Reading an antibody interface on a phage tail protein

Our target is a phage tail protein from Burkholderia, possibly a single domain of it: MNKEQIFAAITPATHQEPIKALGGAKLRFKELSGDARESLTRNMGDDFSNARFEALVVVSTVVDDRDNPMFTLDDVAALRKSRATAISEMAAVSMRINNIGAAAEADAAKN

Our starting binder is an antibody Fv: VH: QVQLLESGAELARPGASVKLSCKASGYTFTNDFIQWVRQRPGQGLEWIGAIFISFRYIRYSQKFKGKATLTADTSSSTASMQLSSLASEDSAVYYCARQSSFFDYWGQGTSVTVSS VL: DIQMTQSPSSLSASLGGKVTITCKANQDIYNYIAWYQHKPGKGPRLLIYYTSKLQSGISSRFSGSGSGRDYSFSISNLEPEDAATYYCLQSFSDPSTFGGGTKLEIK

The site on the target includes a loop from G45 to S49, helical residues around it such as M44, N50, F53 and R80, and a stretch from N99 to E105. Numbering is sequential along each chain, not by an antibody convention. Every structure and outcome here is computed, and none is measured. We compare each candidate with the reference, the best design so far, which at first is the starting antibody.

For heavy-chain Y57F with light-chain S91V/F92Y, the model expects binding to fall. Heavy-chain 57 trades a hydrogen bond to the backbone of target G45 for contact with target F48 and F53. Light-chain 91 loses its side-chain hydrogen bonding at target N50, and 92 leaves target K81. The lost polar bonds may matter, but we cannot separate the causes.

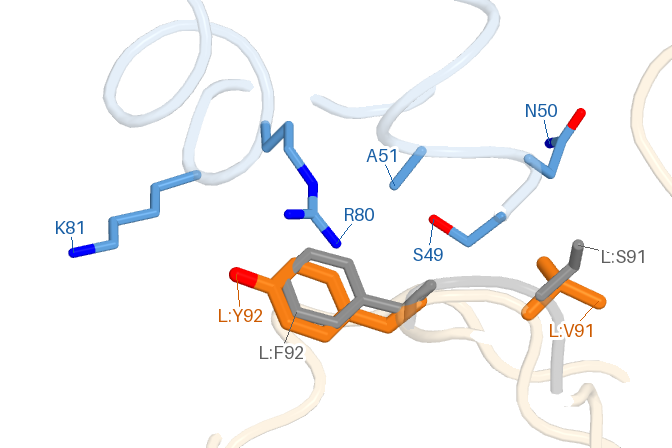
Light-chain S91V/F92Y near target S49, N50, A51, R80 and K81, with old side chains gray, new ones orange and target residues blue. Here and below, any dashes link polar atoms that lie close in one sampled model; only those that persist from model to model count as bonds in the text.

With heavy-chain D32F/Y57F and light-chain D94S, predicted binding improves. The aspartates sat near like charges, heavy-chain 32 by target E105 and light-chain 94 by target D47. Now the phenylalanine at 32 lies against target G101, A102 and E105, the serine hydrogen-bonds to the backbone of target F48, and heavy-chain F57 touches target M44 and F48. Relief of repulsion is a plausible contributor. All three mutations enter the reference.

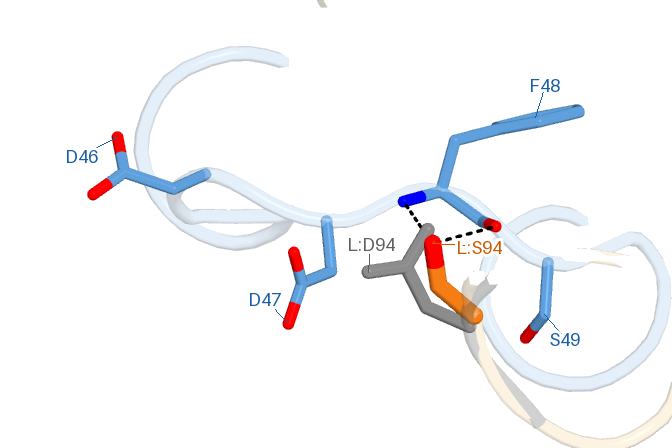
Light-chain D94S beside target D46, D47, F48 and S49.

Heavy-chain S100G is predicted to be a neutral change. The serine in CDR-H3 rests on target A102, while glycine only grazes that region, so this contact seems to add little. The reference stays.

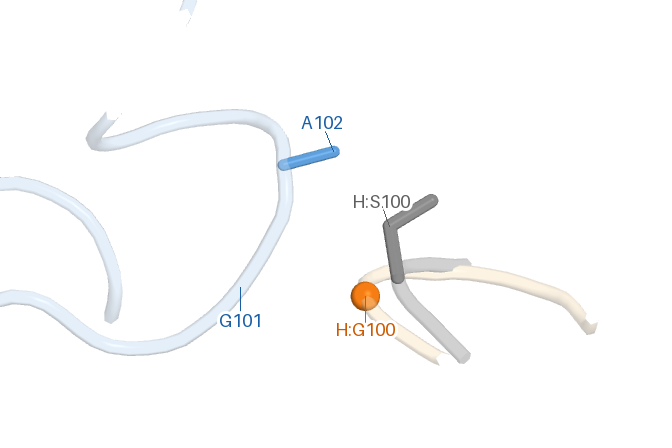
Heavy-chain S100G beside target G101 and A102.

For heavy-chain F32H with light-chain Y30W/F92L, the model expects binding to fall sharply. The original rings meet target G101, K81 and R80, respectively. Their replacements cannot be placed reliably, so contacts offer no explanation.

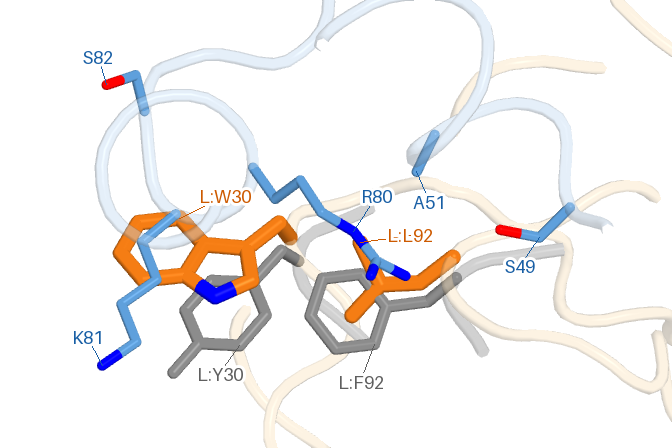
Light-chain Y30W/F92L near target S49, A51, R80 and K81.

With heavy-chain T28N/F57E, binding is presumably reduced. Position 28 loses a hydrogen bond to target E105, and 57 in CDR-H2 leaves target M44 and F48 for T41. A carboxylate is likely a poor partner for that nonpolar patch.

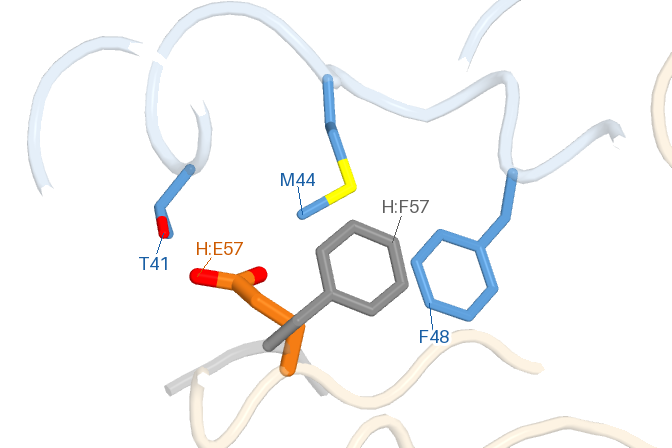
Heavy-chain F57E with target T41, M44 and F48.

Heavy-chain F32V with light-chain N31M/S91L makes a much worse predicted binder. The valine keeps target G101 but no longer reaches A102 or E105. Leucine, lacking a hydroxyl, loses a hydrogen bond to the backbone of target N50, and light-chain 31 still only brushes target A84. Either loss could contribute.

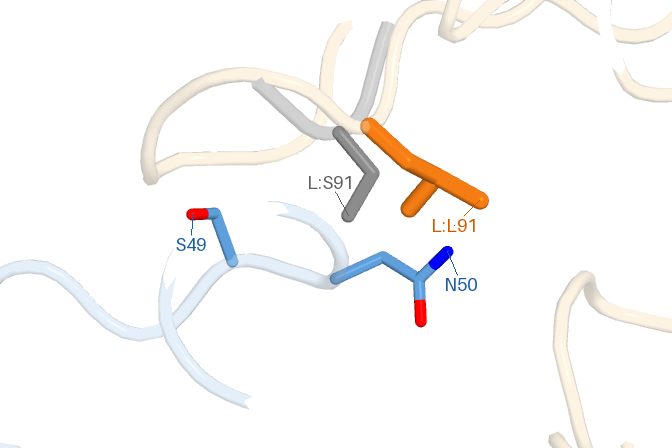
Light-chain S91L beside target S49 and N50.

For heavy-chain T28Y/R56K with light-chain Y32M, the model expects weaker binding. Heavy-chain 28 gives up its bond to target E105, and 56 its faint touch on target T41. In CDR-L1, methionine keeps target N50 and A51 but misses A84, perhaps covering the surface less well than a ring.

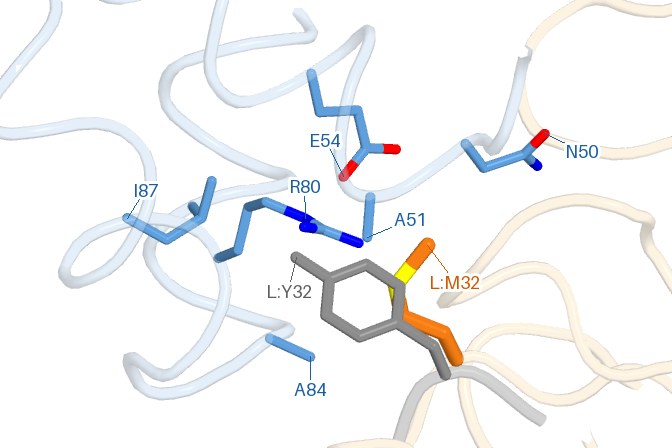
Light-chain Y32M near target N50, A51, E54 and A84.

With heavy-chain F33Y and light-chain Y50F, predicted binding drops steeply. Heavy-chain 33 gains a hydroxyl and loses contact with target F53. Light-chain 50 sheds a hydroxyl, and with it the hydrogen bonds to target E54 and S88. We may be adding polarity at a nonpolar spot while removing it from a polar one.

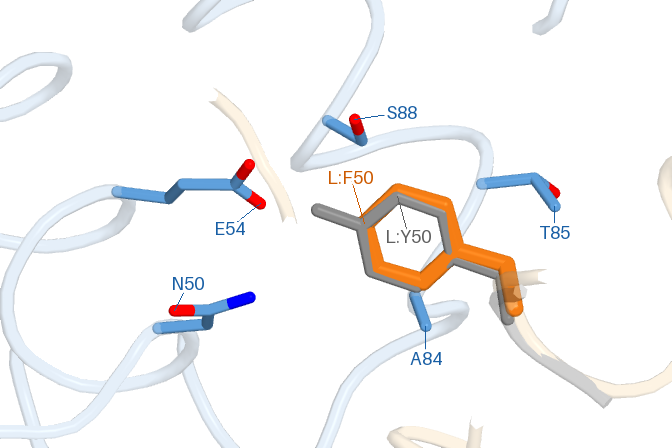
Light-chain Y50F near target E54, A84, T85 and S88.

Heavy-chain F55D with light-chain Y32G is probably a far worse binder, by the model's estimate. The phenylalanine lies among target L32, R37, L40 and I100; aspartate keeps only R37, through a salt bridge. Glycine abandons target N50, A51 and A84. The new ion pair apparently cannot repay the loss of both rings.

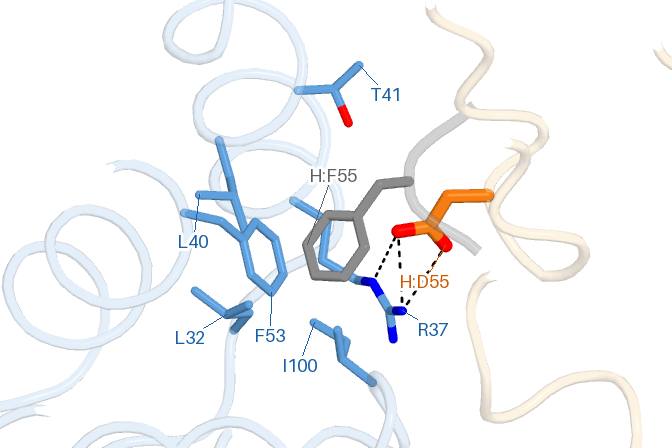
Heavy-chain F55D among target L32, R37, L40 and I100.

For light-chain S94H, the model expects binding to hold. Histidine, like serine, touches target D47 and F48 and hydrogen-bonds to the F48 backbone. Equivalent contacts fit the outcome, and we keep serine.

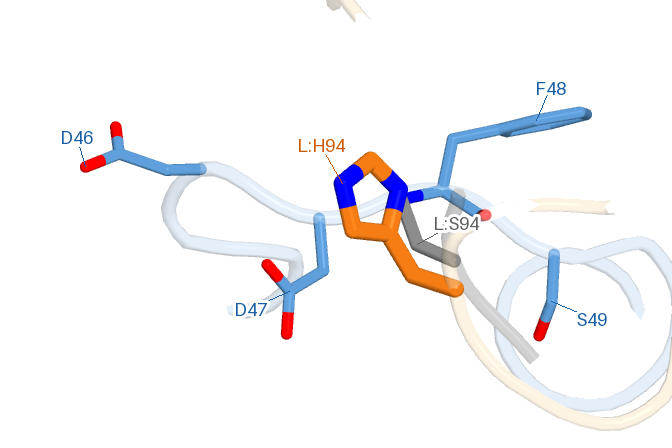
Light-chain S94H beside target D47 and F48.

With heavy-chain F52L and light-chain F92Y, binding is presumably enhanced. Leucine only skims target I100, where phenylalanine packed against it. Tyrosine preserves the backbone hydrogen bonds to target S49 and R80 and the packing on A51 and R80. These contacts do not explain the gain, but both mutations join the reference.

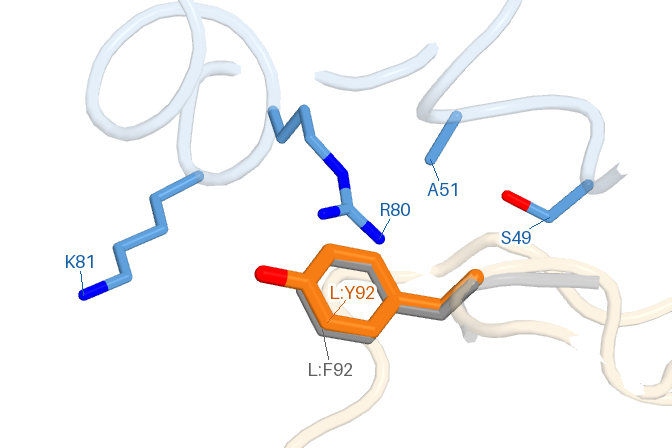
Light-chain F92Y near target S49, A51, R80 and K81.

Heavy-chain T28N, on its own, is predicted to make little difference. In this reference neither threonine nor asparagine holds a steady contact with the target, so we leave it unchanged. That hints that heavy-chain F57E drove the earlier loss, although the background differs.

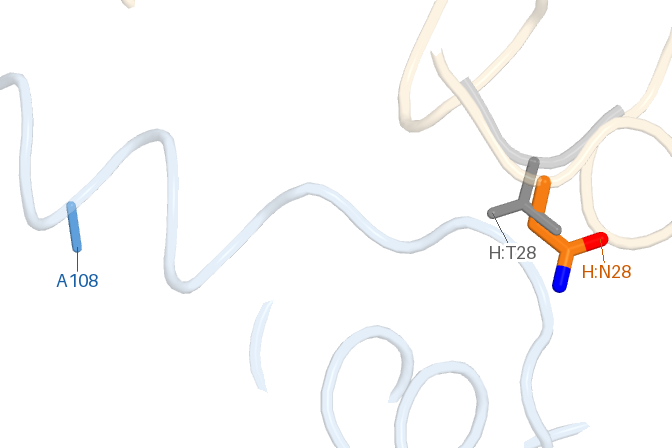
Heavy-chain T28N with target A108.

For light-chain Y32E, the model expects binding to decline. Glutamate keeps target A51 and A84 and hydrogen-bonds to target N50, but it brings negative charge near target E54. Heavy-chain S101 and light-chain S91 also lose bonds to target N50. Repulsion and a disturbed network could both be responsible.

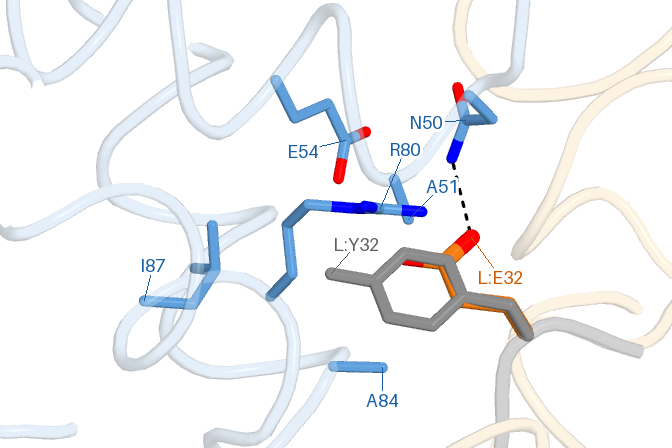
Light-chain Y32E near target N50, A51, E54 and A84.

With light-chain S96L, predicted binding strengthens. This CDR-L3 serine has no stable contact, whereas leucine reaches target F48 and S49. Nonpolar packing there seems to outweigh the hydrogen bonds lost from light-chain S94 and Y50. The mutation goes into the reference.

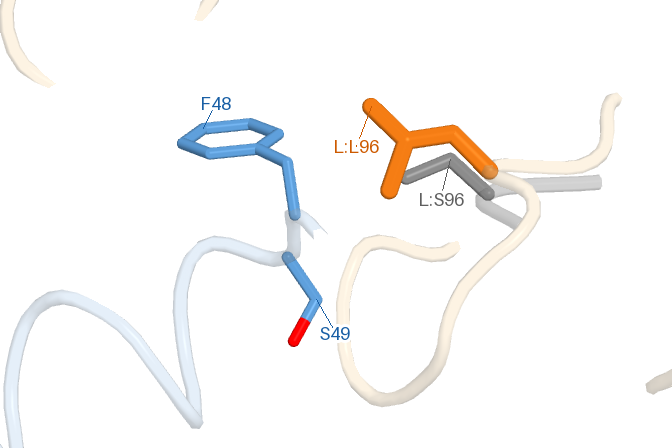
Light-chain S96L beside target F48 and S49.

Heavy-chain Y27S with light-chain Y92M/L96G is a worse predicted binder. Serine loses a marginal touch on target E105, methionine keeps the backbone bonds but leaves target A51, and glycine gives up target F48 and S49. That last loss fits what we just saw, though it is not isolated here.

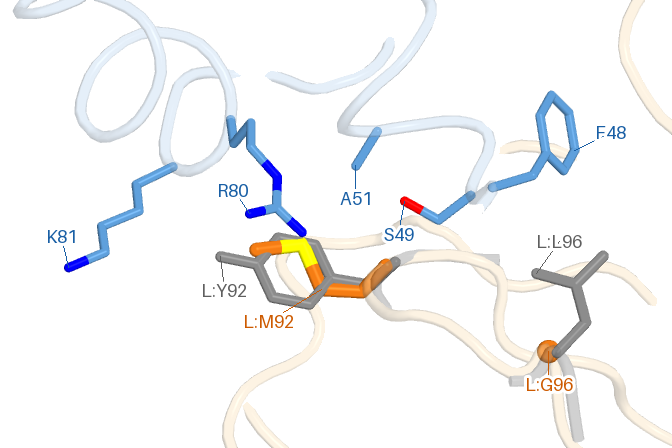
Light-chain Y92M/L96G near target F48, S49, A51 and R80.

For heavy-chain N31K/F33K/S54G, the model expects binding to weaken. Position 31 loses a hydrogen bond to the backbone of target N99, and 54 loses its bond to target R37. Lysine at 33 still touches target F48 and F53, but burying a charge there may be costly.

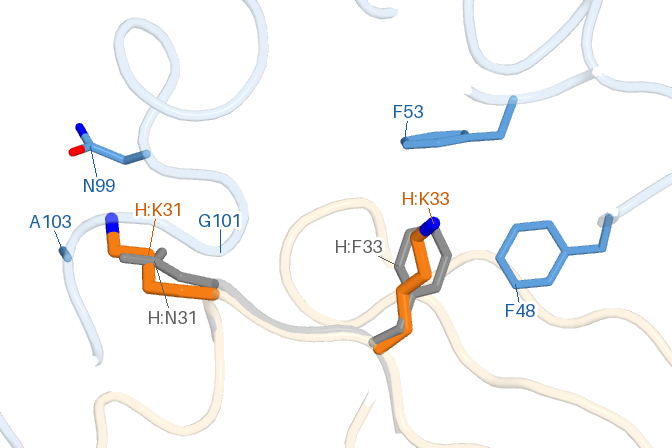
Heavy-chain N31K/F33K near target F48, F53, N99 and G101.

With heavy-chain G26P, binding is presumably maintained. Glycine hardly reaches target E105 and proline makes no lasting contact, so little seems at stake on this edge of CDR-H1. The reference stands.

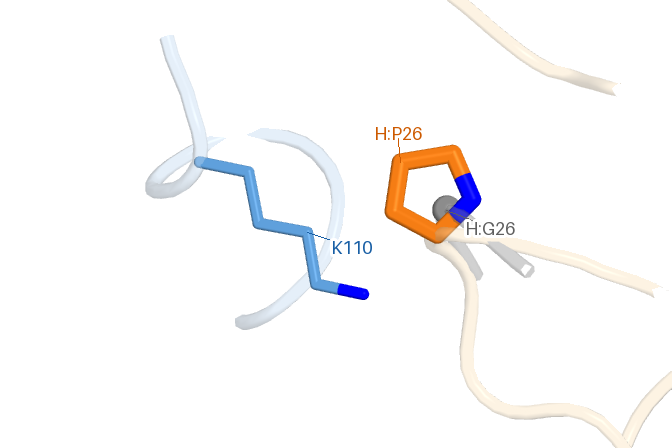
Heavy-chain G26P with target K110.

Heavy-chain F33D is predicted to give a poorer binder. The ring packs against target F48 and F53, while aspartate holds neither, and heavy-chain W47 and F57 also lose target F48. Together with the tyrosine and lysine candidates, this suggests that the position prefers a wholly nonpolar side chain.

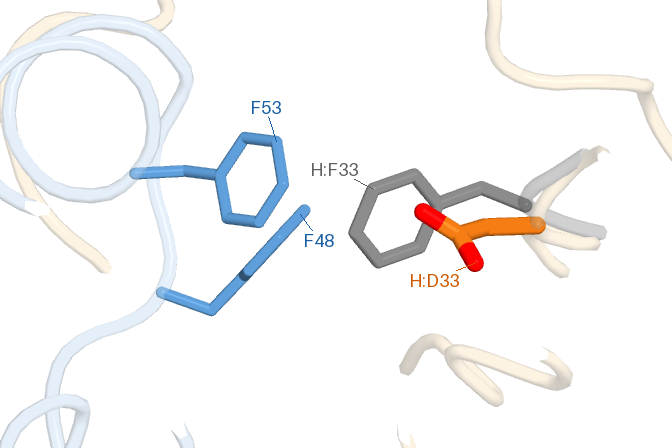
Heavy-chain F33D beside target F48 and F53.

The best design carries heavy-chain D32F/F52L/Y57F and light-chain F92Y/D94S/S96L. It has a confidently modelled interface and is predicted to bind far better than the start: VH: QVQLLESGAELARPGASVKLSCKASGYTFTNFFIQWVRQRPGQGLEWIGAILISFRFIRYSQKFKGKATLTADTSSSTASMQLSSLASEDSAVYYCARQSSFFDYWGQGTSVTVSS VL: DIQMTQSPSSLSASLGGKVTITCKANQDIYNYIAWYQHKPGKGPRLLIYYTSKLQSGISSRFSGSGSGRDYSFSISNLEPEDAATYYCLQSYSSPLTFGGGTKLEIK

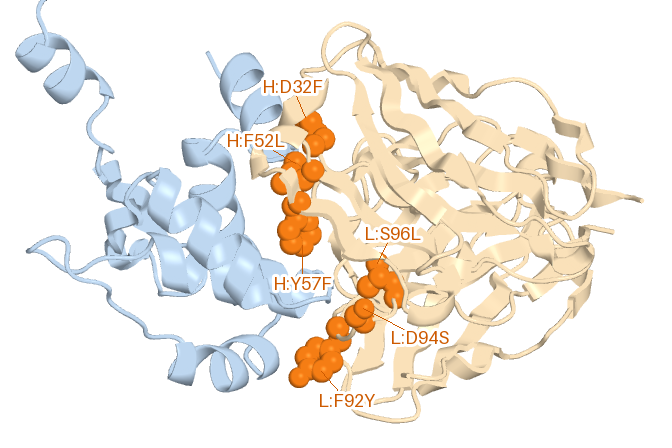
The final complex, with the target pale blue, the binder pale orange and side chains that differ from the start as orange spheres.

So what does this target want? The predictions favor nonpolar cover around target F48, from phenylalanines at heavy-chain 33 and 57 and leucine at light-chain 96. The evidence is cleanest for 33 and 96, each changed alone. Less directly, they favor rings at heavy-chain 55, against target L32, R37 and I100, and at heavy-chain 32, against target G101 and A102.

Around target N50, they favor tyrosine at light-chain 32 and, judging from combined mutations, a small hydrogen-bonding serine at light-chain 91. Such combinations also support tyrosine at light-chain 50 for target E54, an aromatic residue at light-chain 92 for target A51 and R80, and asparagine at heavy-chain 31 for the backbone of target N99. Heavy-chain 26, 28 and 100 tolerate the single changes tried, and light-chain 94 takes serine or histidine.

Finally, the predictions argue against placing acidic side chains near target D47, E54 or E105, putting charge on the patch of target M44, F48 and F53, and trading a well-packed ring for a small or charged residue.